# Side-chain swaps in a minibinder for a DinB-like protein

The target is a DinB-like domain-containing protein from Planctomycetia.

Target sequence: MPPTGELARIDDELRRAYDGDCWHGPPLLEVLQGITAQTAAAQHPPLTHSIWALVNHLAAWIEVAARRITEWRAINEPDAGNFPPVTDTSDTAWAATLKDLDRQHKALLGVVANLAPEKLDSTVPGKNYAVAVMLHGTSQHYAYHAGQIALLKKLVSK

Starting binder: DDDDDDSDDSVARYLDRYLDYIQYMMSIAANDDDDFSEEEIVELLEDLEKDDFWDKFFSGDFEDLESLF

Structure prediction before any mutation:
């Protein structure tokens, strides 16, 4: 027996934006396919954010969304900042970054799966929006940066 | 069953604007005939970096949700 229609819809949106079938384009994981550590780390002046920086940014905010729910307290930004720095640009570090992104996504899915449906209407601590708004926003955040990464991939290939 | 004027679902309303924009970005990225120059792609990416909506949304650096639009 599924929880509420909105909770089921949030779960579906997160899954589709990450590795499912999206109407707006390829999901995040598909966009990331084939990106090497060197491509991910590449700087693109005058742009300030590499693909790697965007992936770190996504993973960090997914973690914040999950922690706001599980810890139920005000958390304004990720512990490592809005764009956690890229210091090790090795293949091993890139693989670890992708593994961390996947881990954070799956952890958020677990939080959503265990969420009491009435909690969706609760205001996120320290914010002026509901848990449901944050979670819908999180799925759109995946899609937004997937589009950005897709454009950066095209730029590199020119 | 969603109704067609969903004023109570503020998330769907404001996120619909980004859905079209996301589709636009993806269509440019998938464009095989190179209608878009390197400079045009960079300009679009610059505009995306200047957009502080997501920073404000997640960090909570705003007074109310409507102020982000």
């Amino acid at each position: 027996m599924p929880p509420t229609g909105e909770l089921a819809r949030i779960d579906d949106e997160l899954r589709r934006a990450y590795d499912g079938d999206c109407w707006h384009g390829p999901p995040l994981l598909e966009v990331l396919q084939g990106i090497t550590a060197q491509t991910a780390a590449a700087q693109h002046p005058p742009l300030t954010h590499s693909i790697w920086a965007l992936v770190n940014h996504l993973a960090a905010w997914i973690e914040v969304a999950a922690r706001r729910i599980t810890e139920w307290r005000a958390i304004n930004e990720p512990d490592a900042g809005n764009f956690p720095p890229v210091t090790d640009t090795s293949d091993t570090a890139w693989a670890a970054t992708l593994k961390d992104l996947d881990r954070q996504h799956k952890a958020l899915l677990g939080v959503v799966a265990n969420l009491a449906p009435e909690k969706l209407d609760s205001t996120v601590p320290g914010k002026n929006y509901a848990v449901a708004v944050m979670l819908h926003g999180t799925s759109q955040h995946y899609a937004y940066h997937a589009g950005q990464i897709a454009l950066l991939k095209k730029l590199v290939s020119k | 069953d969603d109704d067609d004027d969903d004023s109570d679902d503020s998330v769907a309303r404001y996120l619909d604007r980004y859905l079209d924009y996301i589709q636009y970005m993806m269509s440019i990225a998938a464009n095989d005939d190179d209608d878009f120059s390197e400079e045009e792609i960079v300009e679009l990416l610059e505009d995306l970096e200047k957009d502080d909506f997501w920073d404000k949304f997640f960090s909570g650096d705003f007074e109310d949700l409507e102020s982000l639009f």

All structures and binding effects here are computed predictions, and none comes from an experiment.

## Step 1: M26S and L45T

Q: Can the M26S, L45T variant out-bind its parent, the starting design, in the prediction?

A: No, it falls short. Binder Met26 lies against target Gly25, Pro26, Ala146 and Gly147, a patch that serine only grazes. Binder Leu45 fits among target Leu47, Gln148, Leu151 and Leu152, while threonine keeps only Leu47. Both swaps shed nonpolar contact, so either could be responsible. The parent stays.

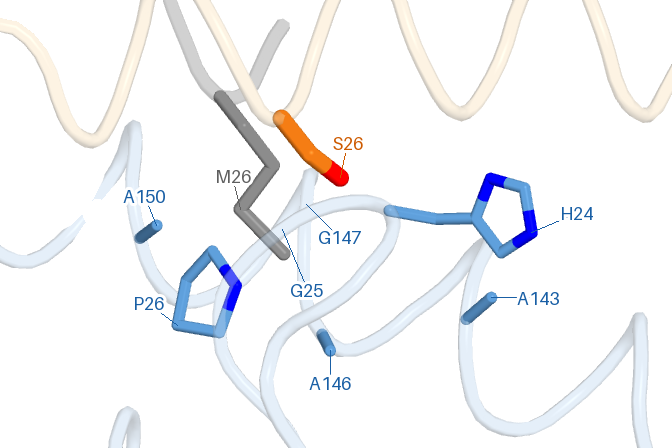
M26S near target Pro26, Ala146 and Gly147, with the old side chain gray, the new one orange and target residues blue. Each close-up shows one of several predicted models, with close polar atoms joined by dashes; the text follows the consensus of the predictions, so the two can differ.

## Step 2: Y18G, F57Y and F62L

Q: Are Y18G, F57Y and F62L predicted to hurt or help binding?

A: They hurt, and are dropped. Glycine gives up binder Tyr18's contact with target Tyr144 and may loosen the first helix. Binder Tyr57 adds hydrogen bonds to the backbone of target Val133 and Gly137, and Leu62 still meets target Asn128, so the glycine is the likeliest culprit.

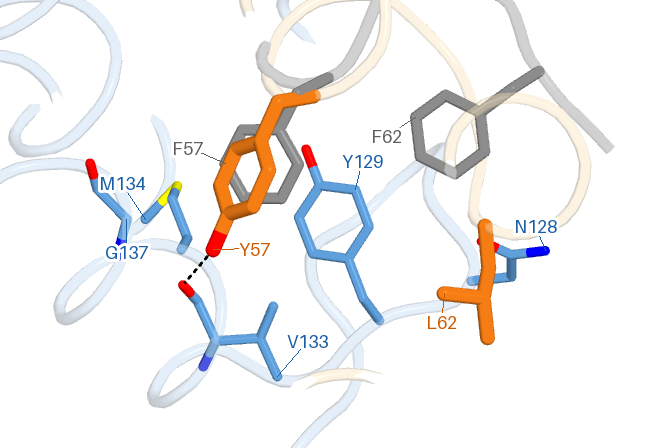
F57Y and F62L beside target Asn128, Tyr129, Val133 and Gly137.

## Step 3: L15Q and D55A

Q: Is the L15Q, D55A variant predicted to strengthen or weaken binding?

A: It is predicted to weaken it. Binder Leu15 rests on target Gln140, which glutamine hardly reaches, and alanine cannot make binder Asp55's hydrogen bond to target Asn82. Either loss could matter. Neither swap is kept.

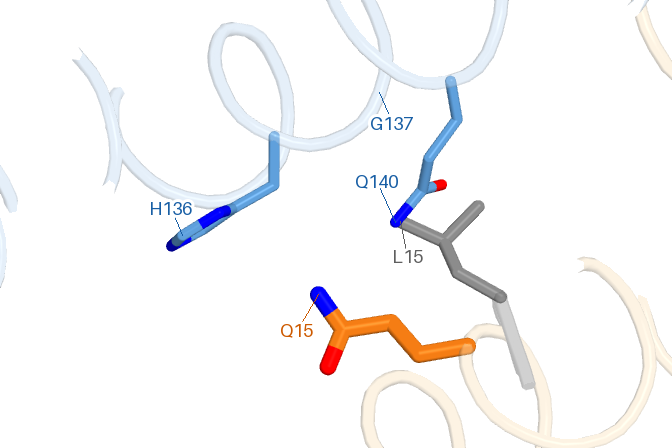
L15Q near target His136, Gly137 and Gln140.

## Step 4: L45V, F57H and S59F

Q: Can L45V, F57H and S59F beat the parent's predicted binding?

A: No, they fall far short and are discarded. Binder Val45 keeps the target's leucines but loses its Gln148. The more polar His57 abandons target Val133 and Gly137, where phenylalanine sat. Binder Phe59 reaches target His141 while its neighbour Phe58 loses that contact, suggesting that the added ring disturbs the third helix's fit.

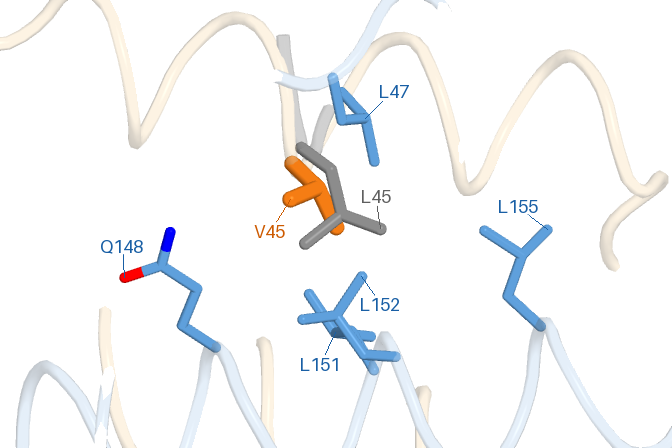
L45V among target Leu47, Gln148, Leu151 and Leu152.

## Step 5: L15A and E38D

Q: Do L15A and E38D hurt or help modelled binding?

A: Neither, so the parent stands. Binder Ala15 still touches target Gln140, and Asp38, like the longer glutamate, touches target Leu155. Both positions appear to tolerate these shorter side chains.

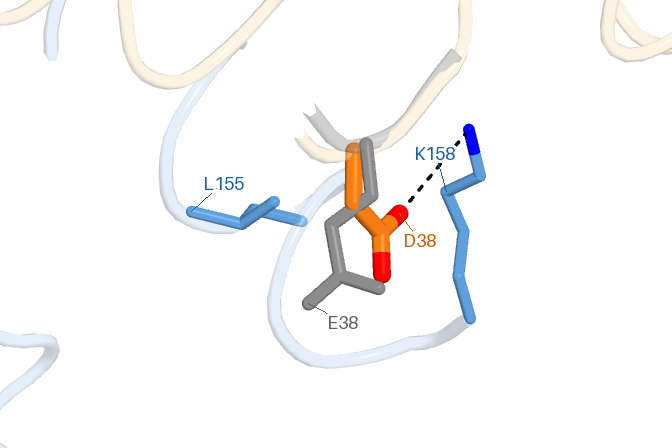
E38D beside target Leu155 and Lys158.

## Step 6: S37N, E38D, L45D and F62Y

Q: Should we expect S37N, E38D, L45D and F62Y to strengthen or weaken binding?

A: The prediction is much weaker, and the set is dropped. No reliable bound arrangement emerges, so new contacts cannot be read. Binder Ser37 and Phe62 had little target contact, and E38D was just tolerated. Suspicion falls on L45D, which would bury a charge among the target's leucines.

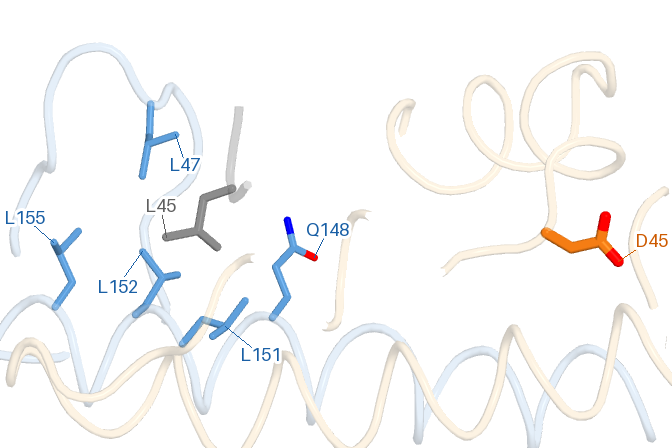
L45D, with the variant laid onto the parent's pose, near target Leu47, Leu151 and Leu152.

## Step 7: I22P and F62N

Q: Can the I22P, F62N variant out-bind the parent in the model?

A: No, it ties, and is not adopted. Binder Pro22 keeps isoleucine's contacts with target His24 and Ala143 but loses Tyr144, and Asn62 leaves target Asn128. Proline usually strains a helix, and the contacts do not explain why these changes cost so little.

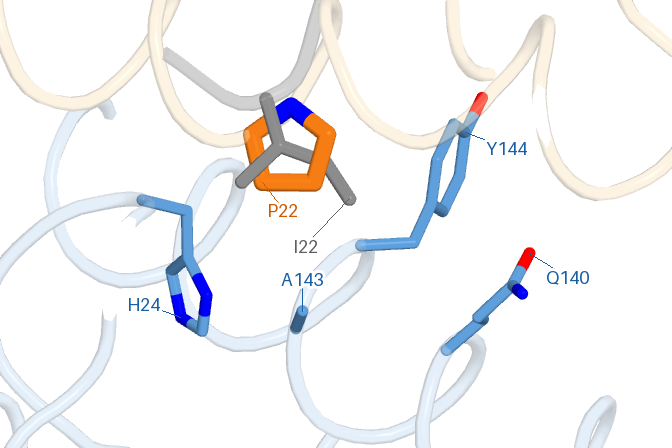
I22P beside target His24, Ala143 and Tyr144.

## Step 8: M25T, I41E and D64P

Q: Do M25T, I41E and D64P hurt or help predicted binding?

A: They hurt, so the parent remains. Binder Thr25 loses methionine's contact with target Tyr144. Binder Glu41 forms a salt bridge with target Lys154 but gives up isoleucine's contacts with Leu155 and Lys158, while Pro64 just brushes target Asn128. The new charge pair may not repay the lost packing.

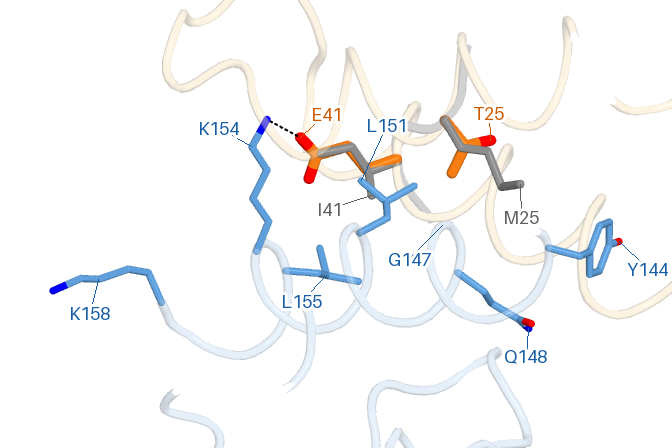
I41E and M25T near target Tyr144, Leu151, Lys154 and Leu155.

## Step 9: A29D and E38D

Q: Are A29D and E38D predicted to strengthen or weaken binding?

A: They are predicted to weaken it, and are set aside. Binder Asp38 still meets target Leu155, as in the tie at step 5, which points toward A29D. Binder Ala29 sits against target Ala150, and aspartate makes only glancing contact there, probably because a charge suits that nonpolar spot poorly.

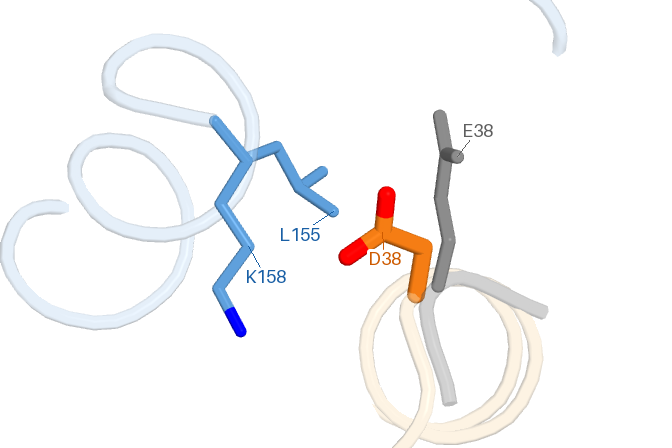
E38D next to target Leu155 and Lys158.

## Step 10: N31Y and L45I

Q: Can N31Y and L45I improve on the parent's computed binding?

A: No, they tie, and the parent stays. Binder Tyr31 preserves a backbone hydrogen bond with target Lys154, which needs no particular side chain. Binder Ile45 loses target Gln148 but holds Leu47, Leu151 and Leu152, so leucine's size and greasy character seem to matter more than its exact shape.

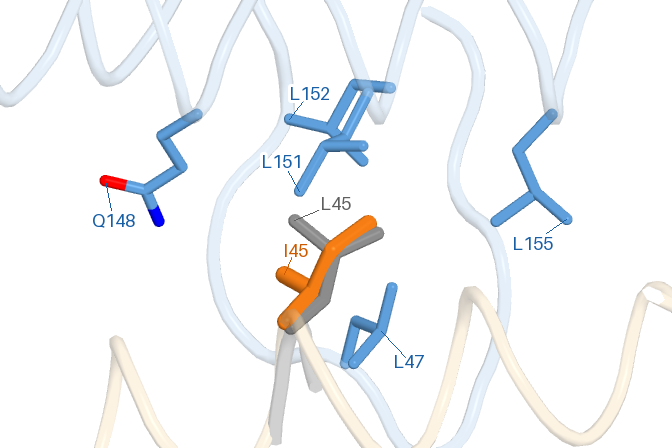
L45I among target Leu47, Gln148, Leu151 and Leu152.

## Step 11: M26F and A30L

Q: Do M26F and A30L hurt or help binding in the prediction?

A: They help, and this variant becomes the parent. Binder Phe26 covers methionine's patch and extends to target His24, Val31 and Ala150. Binder Leu30 reaches target Pro26, where alanine had no lasting contact. Glycines and alanines leave room for a ring, so fuller nonpolar coverage plausibly explains the pair's gain.

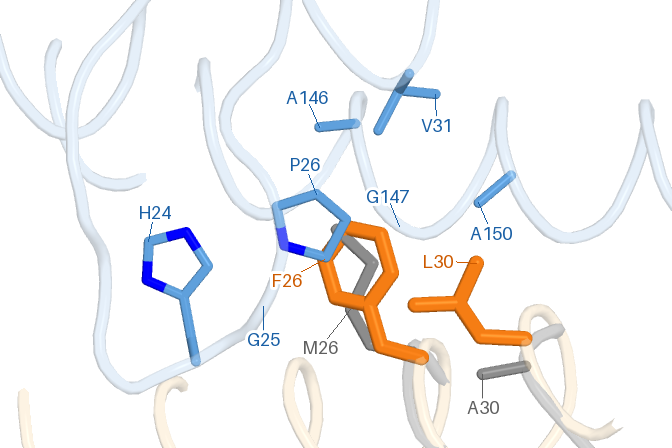
M26F and A30L against target His24, Pro26, Val31 and Ala150.

## Step 12: S7L, D8N and A12M

Q: Are S7L, D8N and A12M expected to strengthen or weaken binding?

A: They are expected to strengthen it, and all carry forward. None of these binder positions held a stable target contact before. Now Leu7 meets target Asn128, Asn8 touches target Val133 and hydrogen-bonds to the backbone of target Ala130, and Met12 lies on target Val133 and His136. The start of the first helix joins the interface, though no single swap can claim the credit.

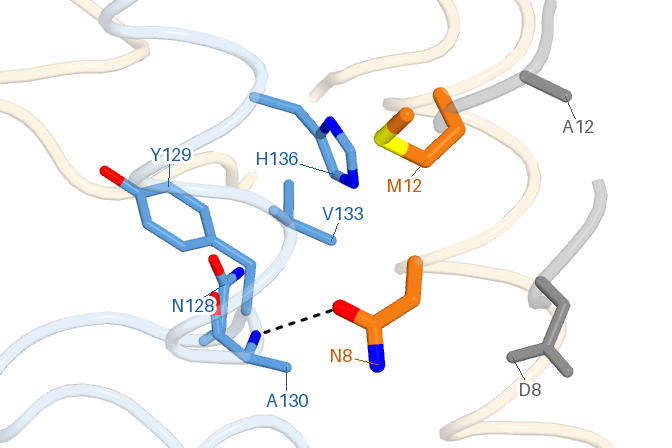
D8N and A12M, with the old binder laid onto the new pose, near target Ala130, Val133 and His136.

## Step 13: L7M, L15K, F26Y and E38H

Q: Can L7M, L15K, F26Y and E38H out-bind the new parent in the model?

A: No, they fall far short and are dropped. Binder Met7 leaves target Asn128, and Lys15 keeps target Gln140 but loses Gly137. Binder Tyr26 gains a hydrogen bond to the backbone of target Pro26 but loses Val31, while His38 stays on target Leu155. Binder Asn8 and Met12 also lose target Val133, so the loosened start of the helix may be the main cost.

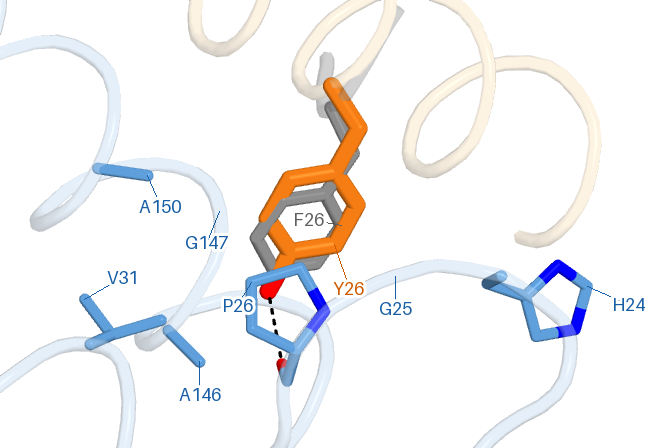
F26Y near target His24, Pro26, Val31 and Ala150.

## Step 14: M25I, N31S, F36Y and F62E

Q: Do M25I, N31S, F36Y and F62E hurt or help predicted binding?

A: They help, giving the next parent. Binder Ile25 keeps methionine's contacts with target Tyr144, Gly147 and Leu151, and Ser31 keeps the backbone bond to target Lys154. Binder Tyr36 loses a backbone bond to target Lys158, while Glu62 gains one to target Asn128. Elsewhere, binder Tyr21 meets target Tyr144 and binder Asp33 pairs with target Lys154, though other contacts with Lys158 fade. The contacts single out no one cause.

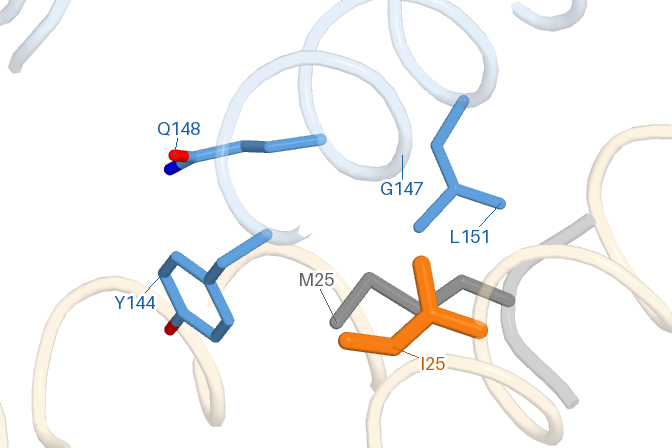
M25I beside target Tyr144, Gly147 and Leu151.

## Step 15: L15F and E46Q

Q: Are L15F and E46Q predicted to strengthen or weaken binding?

A: Neither; predicted binding stays about the same, so the parent is retained. Binder Phe15 adds target His136 but loses leucine's backbone bond to Gln140. Binder Gln46 keeps target Leu47 and loses Pro46. Gains and losses may simply cancel.

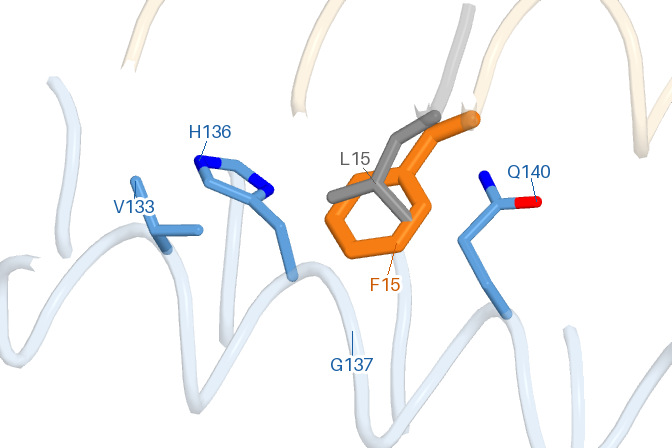
L15F near target His136, Gly137 and Gln140.

## Step 16: L15V, I25V, E49K and S59E

Q: Can L15V, I25V, E49K and S59E surpass the parent's predicted binding?

A: No, they fall far short and are discarded. Binder Glu49 hydrogen-bonds to the backbone of target Thr48 and His49. Lysine cannot accept such bonds with its side chain, and keeps only a hydrogen bond to Thr48. Binder Val15 loses target Gly137, Val25 loses target Tyr144, and Glu59 approaches the like-charged target Glu77. E49K is a strong suspect, but the blame may be shared.

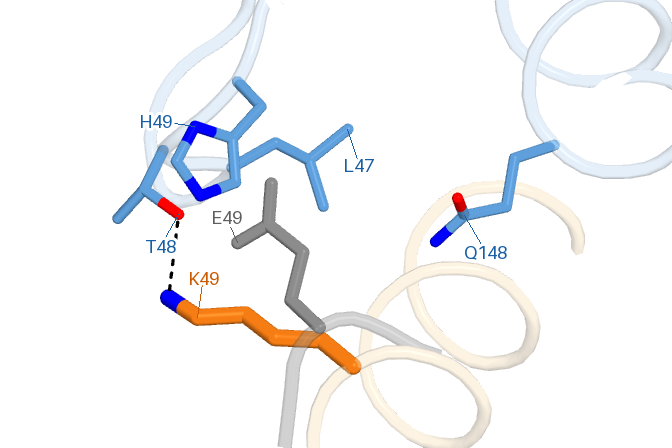
E49K near target Leu47, Thr48 and His49.

## What this target wants

The best design comes from step 14 and combines S7L, D8N, A12M, M25I, M26F, A30L, N31S, F36Y and F62E. Its predicted binding is far better than the starting design's, and its interface is modelled with confidence.

Final binder: DDDDDDLNDSVMRYLDRYLDYIQYIFSIALSDDDDYSEEEIVELLEDLEKDDFWDKFFSGDEEDLESLF

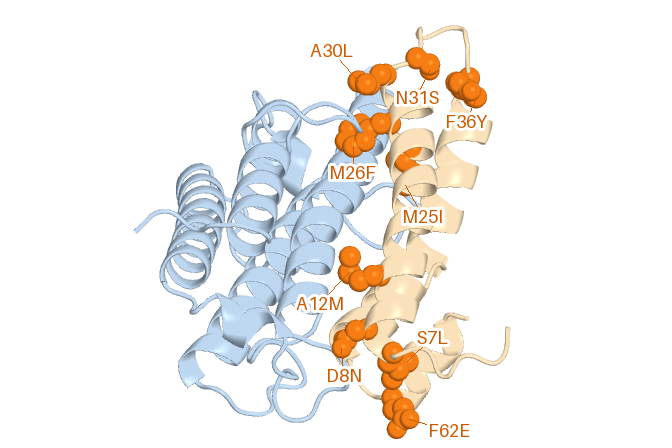
The final complex, with the target pale blue, the binder pale orange and side chains that differ from the start as orange spheres.

The predictions favor broad nonpolar coverage. On the binder's first helix, that means Phe26 and Leu30 over target Pro26, a small Ala29 against target Ala150, Met12 on target Val133, and isoleucine or methionine at position 25 reaching target Tyr144. On the second, they favor leucine or isoleucine at position 45 among the target's leucines, with Ile41 nearby. The binder's rings at Tyr18, Trp54, Phe57 and Phe58 line the target's surface from Val133 to Tyr144.

Polar side chains look most useful where they have a partner: binder Asn8 with the backbone of target Ala130, Glu49 with that of target Thr48 and His49, and Asp55 with target Asn82. Binder positions 31, 38 and 62 appear tolerant, and position 15 accepts alanine or phenylalanine.

The predictions argue against shrinking binder positions 18, 25, 26 or 45, placing an acid at 29 or 45, and reversing the charge at 49. Every step combines swaps, so these preferences for individual positions remain inferences.